Student: A lone histidine stands among the mostly hydrophobic side chains of this site, on a TetR/AcrR family transcriptional regulator from a Xanthomonadales bacterium.

The target: MESPDPRRQRSRAALLAAFFDQVLRLRYDQISIAGLIAQAGVARSTFYEHFDSKDSLLAESLQFPLAPLADLVSEQPSLSRAEAALAHLWQNRQLAAGLLQGAVGRRVLRVLQQMIGERLSGRGPYRLPLELVAVQLAGAMFASLDAWLRGGGPTARDLAVAMAASTTAARAALRVAR

The starting minibinder: MRRRDDDDDDDFFDDFLNRFFGSSEQRLLLFIMYLYFEFAVDTGVDLSPDMERVLQKVFKRFRKFRR

Structure prediction before any mutation:
Amino acid sequence: MESPDPRRQRSRAALLAAFFDQVLRLRYDQISIAGLIAQAGVARSTFYEHFDSKDSLLAESLQFPLAPLADLVSEQPSLSRAEAALAHLWQNRQLAAGLLQGAVGRRVLRVLQQMIGERLSGRGPYRLPLELVAVQLAGAMFASLDAWLRGGGPTARDLAVAMAASTTAARAALRVAR
Amino acid sequence: MRRRDDDDDDDFFDDFLNRFFGSSEQRLLLFIMYLYFEFAVDTGVDLSPDMERVLQKVFKRFRKFRR
Repeated sequence: MESPDPRRQRSRAALLAAFFDQVLRLRYDQISIAGLIAQAGVARSTFYEHFDSKDSLLAESLQFPLAPLADLVSEQPSLSRAEAALAHLWQNRQLAAGLLQGAVGRRVLRVLQQMIGERLSGRGPYRLPLELVAVQLAGAMFASLDAWLRGGGPTARDLAVAMAASTTAARAALRVAR
Repeated sequence: MRRRDDDDDDDFFDDFLNRFFGSSEQRLLLFIMYLYFEFAVDTGVDLSPDMERVLQKVFKRFRKFRR
């Protein structure tokens, strides 16, 4: 039985804060698990209970900023949260667009796919395996975001409305009807 | 081939980030930290003291994110 443990939550938060602090002081390739656990005040075994590597810690750091988009697959998505997230991305669009490219962009997409899959778990049955449903929904969001950050056009509100509507329709089409 | 951005304001911001942090992972993490702060402000989520202290350092450096 898995349930939130306050000690585990504090360890996870301490590791993320240490990671962010070291990003400000060290190059990424100089950040080590040994240094992170020492700064966070946790045992090495505790780190490995949460993460496989510093790359998985980077993926964890993406959870909060991606949540407004991933939540669009929920039963009652928050349009205002999605709009706010898109507005922040637009305000920094040149940097954001660059970060959606190459290996970094593929990492962001994989995290979004995982987050969507987690939100869809237990809400089937679906016409496709859950992993492919998540790939399809995340892919459409990511492609729309990438194109929008490069070329503009709609406002953040218009895009949020469109993403919410298209995600809802696609999710419904991918569910097996009774 | 990807096209480079050449907007003046964003070029200045990118040059600042590149000068202090050279890798794509570093730049991604700085942007995540900036978004973390912005989204926490928007949503009213309480940040732990350690997290707030770290994110304020990013905010101070870029000045765009001062409260």

Tutor: That is the target's H88, facing the binder's second helix. All structures and binding effects here are computed, not measured.

Student: Binder L35 rests on target P65 and L89, and binder V54 on target F20 and D21. Tell me what L35I with V54Q does to affinity.

Tutor: It lowers predicted affinity sharply, leaving no reliable pose. Isoleucine branches nearer the backbone and glutamine is polar, so either might spoil the packing.

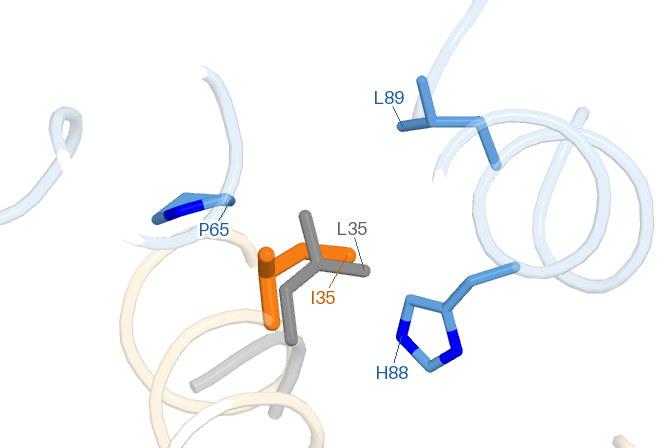
L35I near target P65, H88 and L89, with the old side chain gray, the new one orange and the target blue. Throughout, dashed lines are the polar contacts of just the one model drawn; the discussion ignores those that don't recur across predictions.

Student: Binder S23, in a loop, grazes target Y28. Following S23Q, how does the variant compare with its parent?

Tutor: It is predicted to bind worse. Glutamine hydrogen-bonds to target D29 and the Y28 backbone, but binder A40 loses target F64. Perhaps those bonds pull the helix out of place.

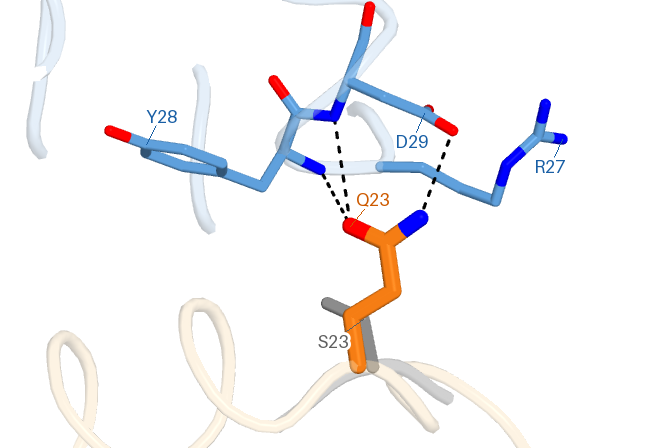
S23Q beside target R27, Y28 and D29.

Student: Back to binder L35, against target P65 and L89. Is the binder worse after L35M alone?

Tutor: Yes, in the model. Methionine keeps L89 and reaches H88 but gives up P65. Leucine's forked tip probably fits better.

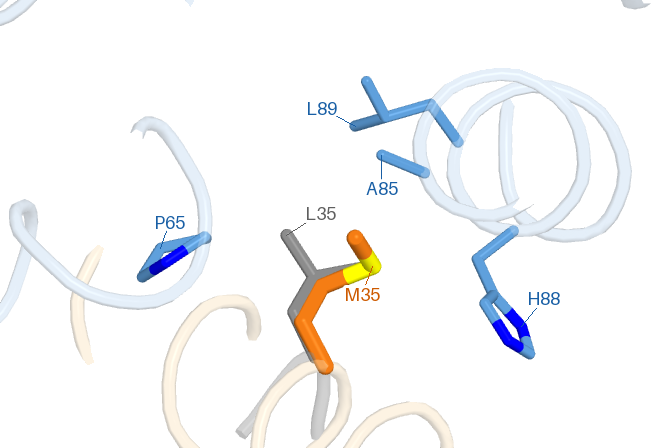
L35M among target P65, A85, H88 and L89.

Student: Binder Q26 hydrogen-bonds to the target backbone at V23, L26 and Y28. Binder F39 touches target F64, P65, A85 and H88, and V54 touches target F20 and D21. Do Q26I, F39E and V54F improve things?

Tutor: It appears not; predicted binding falls steeply, with no trustworthy pose. Isoleucine cannot make glutamine's hydrogen bonds, though the added charge or bulk could equally be responsible.

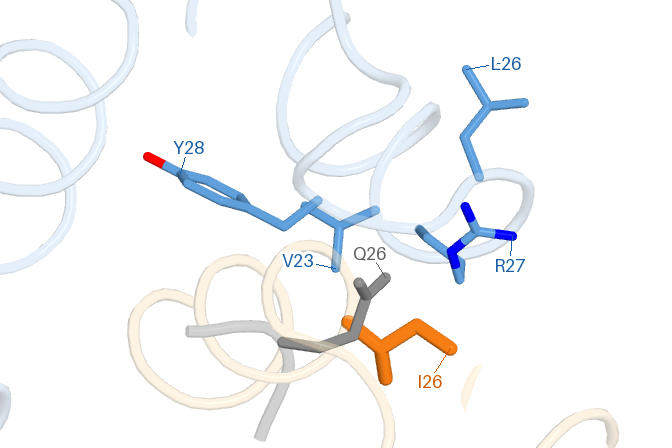
Q26I laid onto the parent's pose, by target V23, L26, R27 and Y28.

Student: Binder Y36 lies against target L16, F20, F64 and P65, and binder E38 against target H88. Which way, if any, would Y36E with E38D move binding?

Tutor: Downward, by prediction, and the pose becomes uncertain. A charge on that hydrophobic patch seems costly, but shortening E38 may matter too.

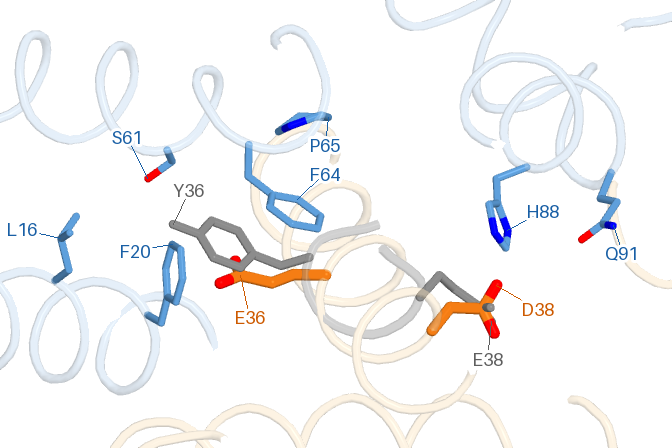
Y36E and E38D with target L16, F20, F64, P65 and H88.

Student: Binder F39 spans target F64, P65, A85 and H88. F39T: good idea or bad?

Tutor: Good idea; predicted affinity rises greatly, and this becomes the parent. Threonine keeps F64 and P65, while binder Y34 gains a hydrogen bond to target Q91 and binder T43 meets target R81. Removing the ring may let the helix settle closer.

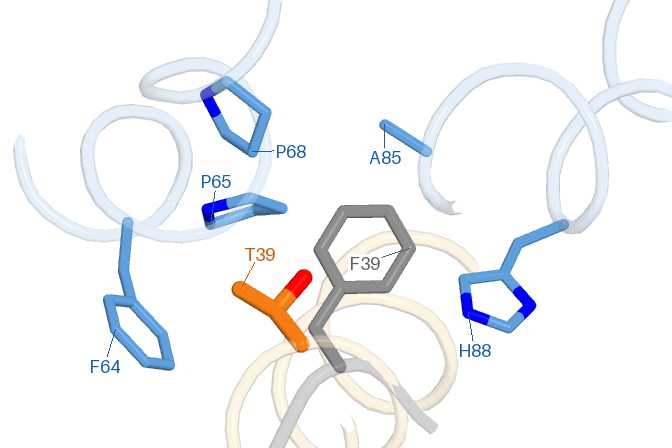
F39T near target F64, P65, A85 and H88.

Student: Binder L30 touches target V23, while binder R63 has no lasting contact. What do L30E and R63Y do to affinity?

Tutor: They lower it in the model. Glutamate lies against target L24, and tyrosine finds no steady partner. Binder E25 loses a salt bridge to target R107, and Q26 its bond to the target's Y28 backbone. Charge beside hydrophobic residues is a plausible cause, though not isolated.

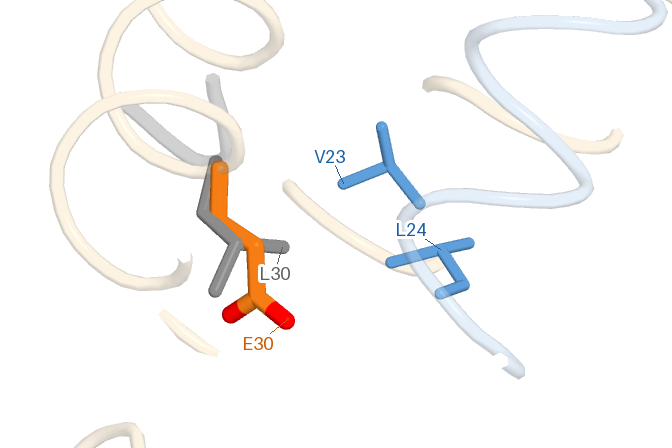
L30E beside target V23 and L24.

Student: Binder M33 contacts target F20 and L24, and binder M51 contacts target L16, A17 and F20. After M33G and M51L, how does binding compare?

Tutor: It is predicted to be better, so both are carried forward. Glycine only brushes target F20, and leucine keeps L16 and A17. Binder I32 gains target L99, and Y36 gains target S61. Less bulk may allow closer seating, but neither mutation can claim that alone.

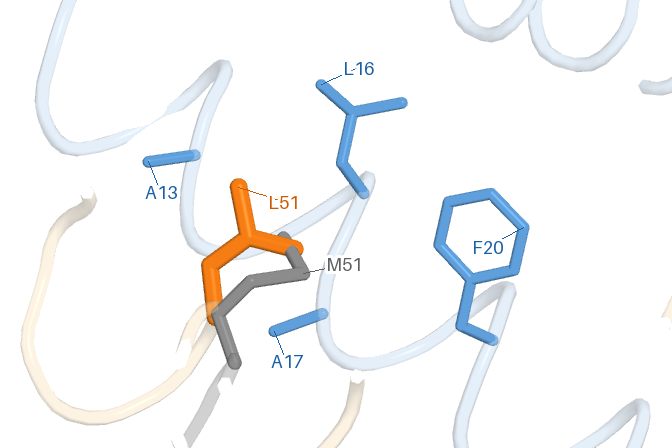
M51L near target A13, L16, A17 and F20.

Student: Binder D42 touches target A84 and hydrogen-bonds to H88; binder D50 skims target A17. Is the binder worse after D42S and D50P?

Tutor: Yes, it is expected to be. Serine keeps the H88 bond but loses A84, and binder T43's backbone bond to target R81 goes. Proline still skims A17 and might disturb its own helix.

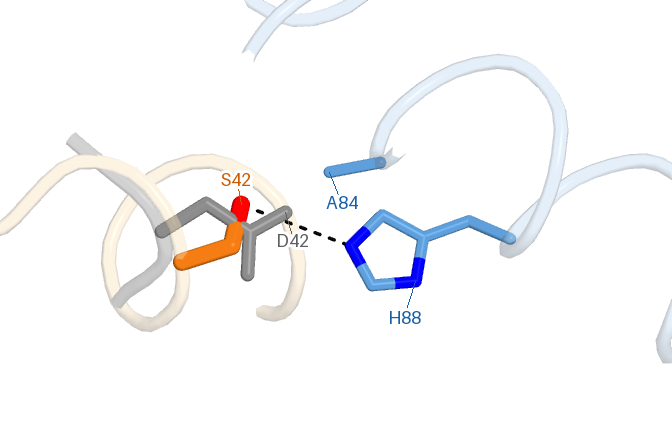
D42S beside target A84 and H88.

Student: Binder F31 nestles among target L89, N92, L95, A96 and L99. Binder Y36 meets target S61, F64 and P65, and binder R66 hydrogen-bonds to target N92. Do F31S, Y36F and R66L help?

Tutor: Apparently not; modelled binding is far worse, without a dependable pose. Emptying F31's pocket is the likeliest cause, although the other mutations remove hydrogen-bonding groups.

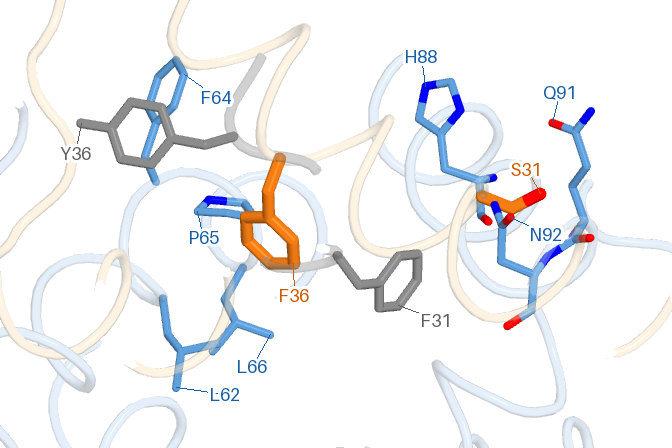
Y36F and F31S laid onto the parent's pose, with target F64, P65, H88 and N92.

Student: Binder L28 leans on target L99. In what direction would L28E move binding?

Tutor: Predicted binding stays about level, so the parent stands. Glutamate touches target G98 and L99, perhaps packing with its stem while its charge stays in water.

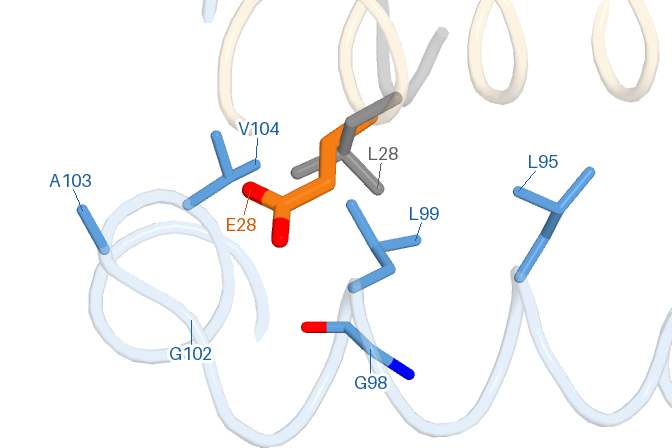
L28E near target G98, L99 and V104.

Student: Binder T43 contacts target R81, partly through a backbone hydrogen bond, and binder F62 touches target N92 and L95. Is combining T43E and F62V with L28E, at target L99, a good or bad idea?

Tutor: A good one; predicted affinity rises, and all three enter the parent. Binder E43 forms a salt bridge with target R81, E28 touches target G98, L99 and V104, and V62 scarcely reaches target L95. Since L28E alone is neutral, the charge pair is an attractive explanation, but F62V or the combination could contribute.

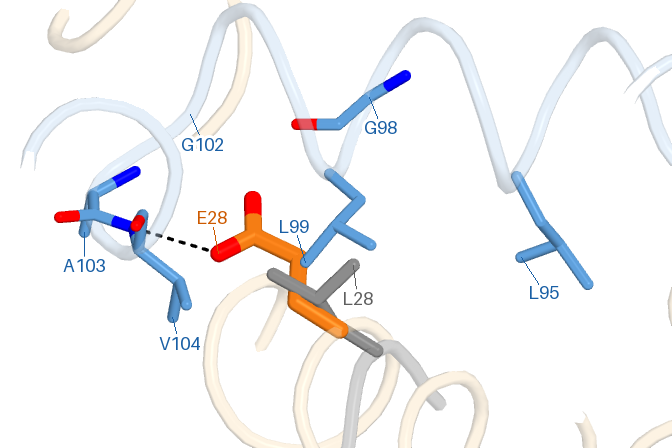
L28E, in the combined variant, near target G98, L99 and V104.

Student: The binder's own F20 has no steady target contact, and its S48 grazes target A13. Tell me what F20H with S48E does.

Tutor: It leaves predicted affinity essentially unchanged, and neither is kept. Histidine stays clear of the target. Glutamate settles against A13, probably too peripheral to matter.

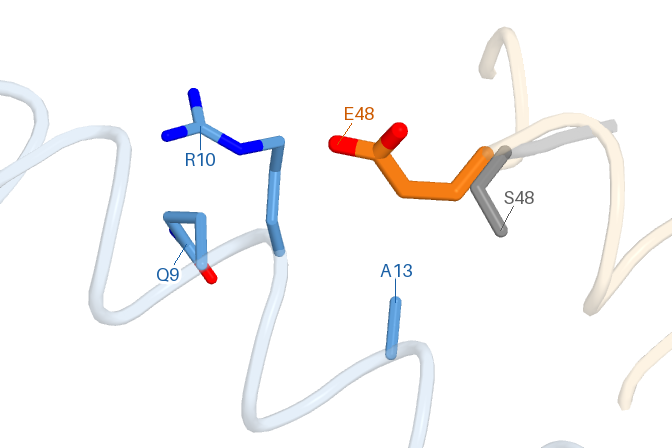
S48E near target Q9, R10 and A13.

Student: And following F20H alone, at that non-contacting binder position, how does it compare?

Tutor: Comparably, in the prediction. Neither ring engages the target, which likely explains it. The parent stays.

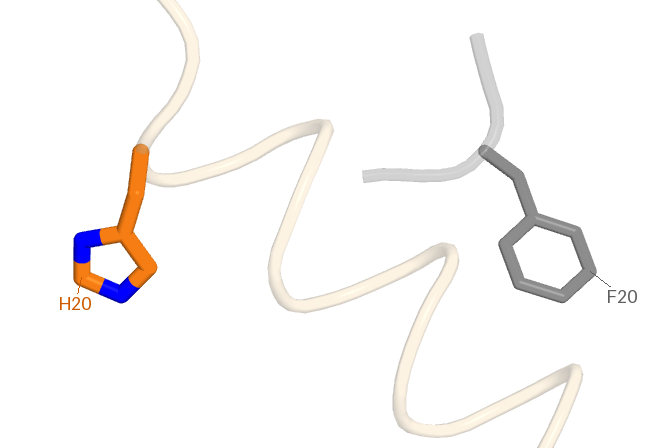
F20H, with the old binder laid onto the new pose and no target residue near enough to draw.

Student: Binder L35 sits on target P65 and L89, A40 on target F64, and L55 on target F20. Is the binder worse after L35I, A40M and L55I?

Tutor: Yes, far worse by prediction. Binder I35 trades target L89 for H88, M40 stays on target F64, and I55 loses target F20. Binder E43 also stops packing against target R81. The helices may be shifting, but no single mutation can be blamed.

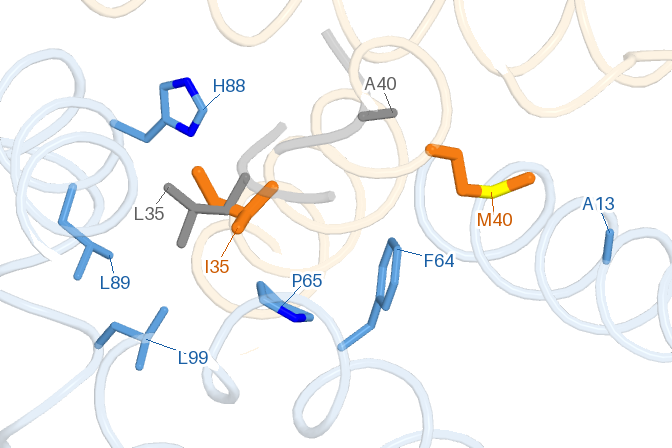
L35I and A40M with target F64, P65, H88 and L89.

Student: Which design comes out best overall?

Tutor: The one carrying L28E, M33G, F39T, T43E, M51L and F62V. It has a confidently modelled interface and is predicted to bind far better than the start.

Its sequence: MRRRDDDDDDDFFDDFLNRFFGSSEQRELLFIGYLYFETAVDEGVDLSPDLERVLQKVFKRVRKFRR

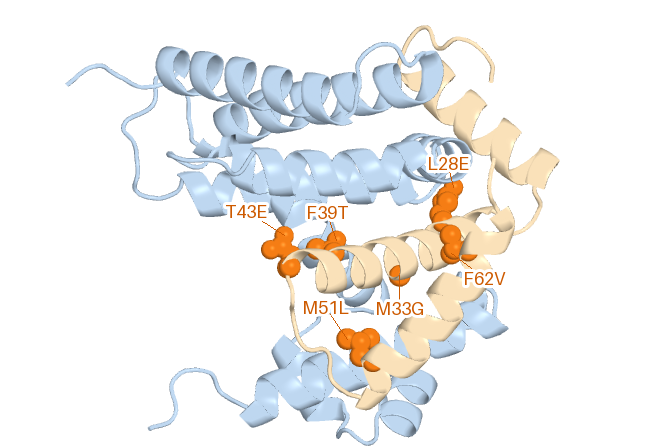
The final complex, target pale blue and binder pale orange, with side chains that differ from the start as orange spheres.

Student: So what does this target want?

Tutor: The predictions favor a helix with a hydrophobic core: binder F31 among target L89, L95 and L99, I32 against target L62, L35 between target P65 and L89, and Y36 on target F64. Every variant replacing L35 fares worse. The clearest gain is a small threonine replacing phenylalanine at binder 39. The third helix adds L51, V54 and L55 over target L16, A17 and F20.

Around that core, they favor polar partners: binder Q26 for the target's V23 backbone, D42 for target H88, and E43 for target R81. Binder 28 tolerates glutamate. They discourage charge at binder 30 or 36 and shrinking F31, though that evidence comes from combined mutations, and S23Q suggests that extra hydrogen bonds need not help if packing suffers elsewhere.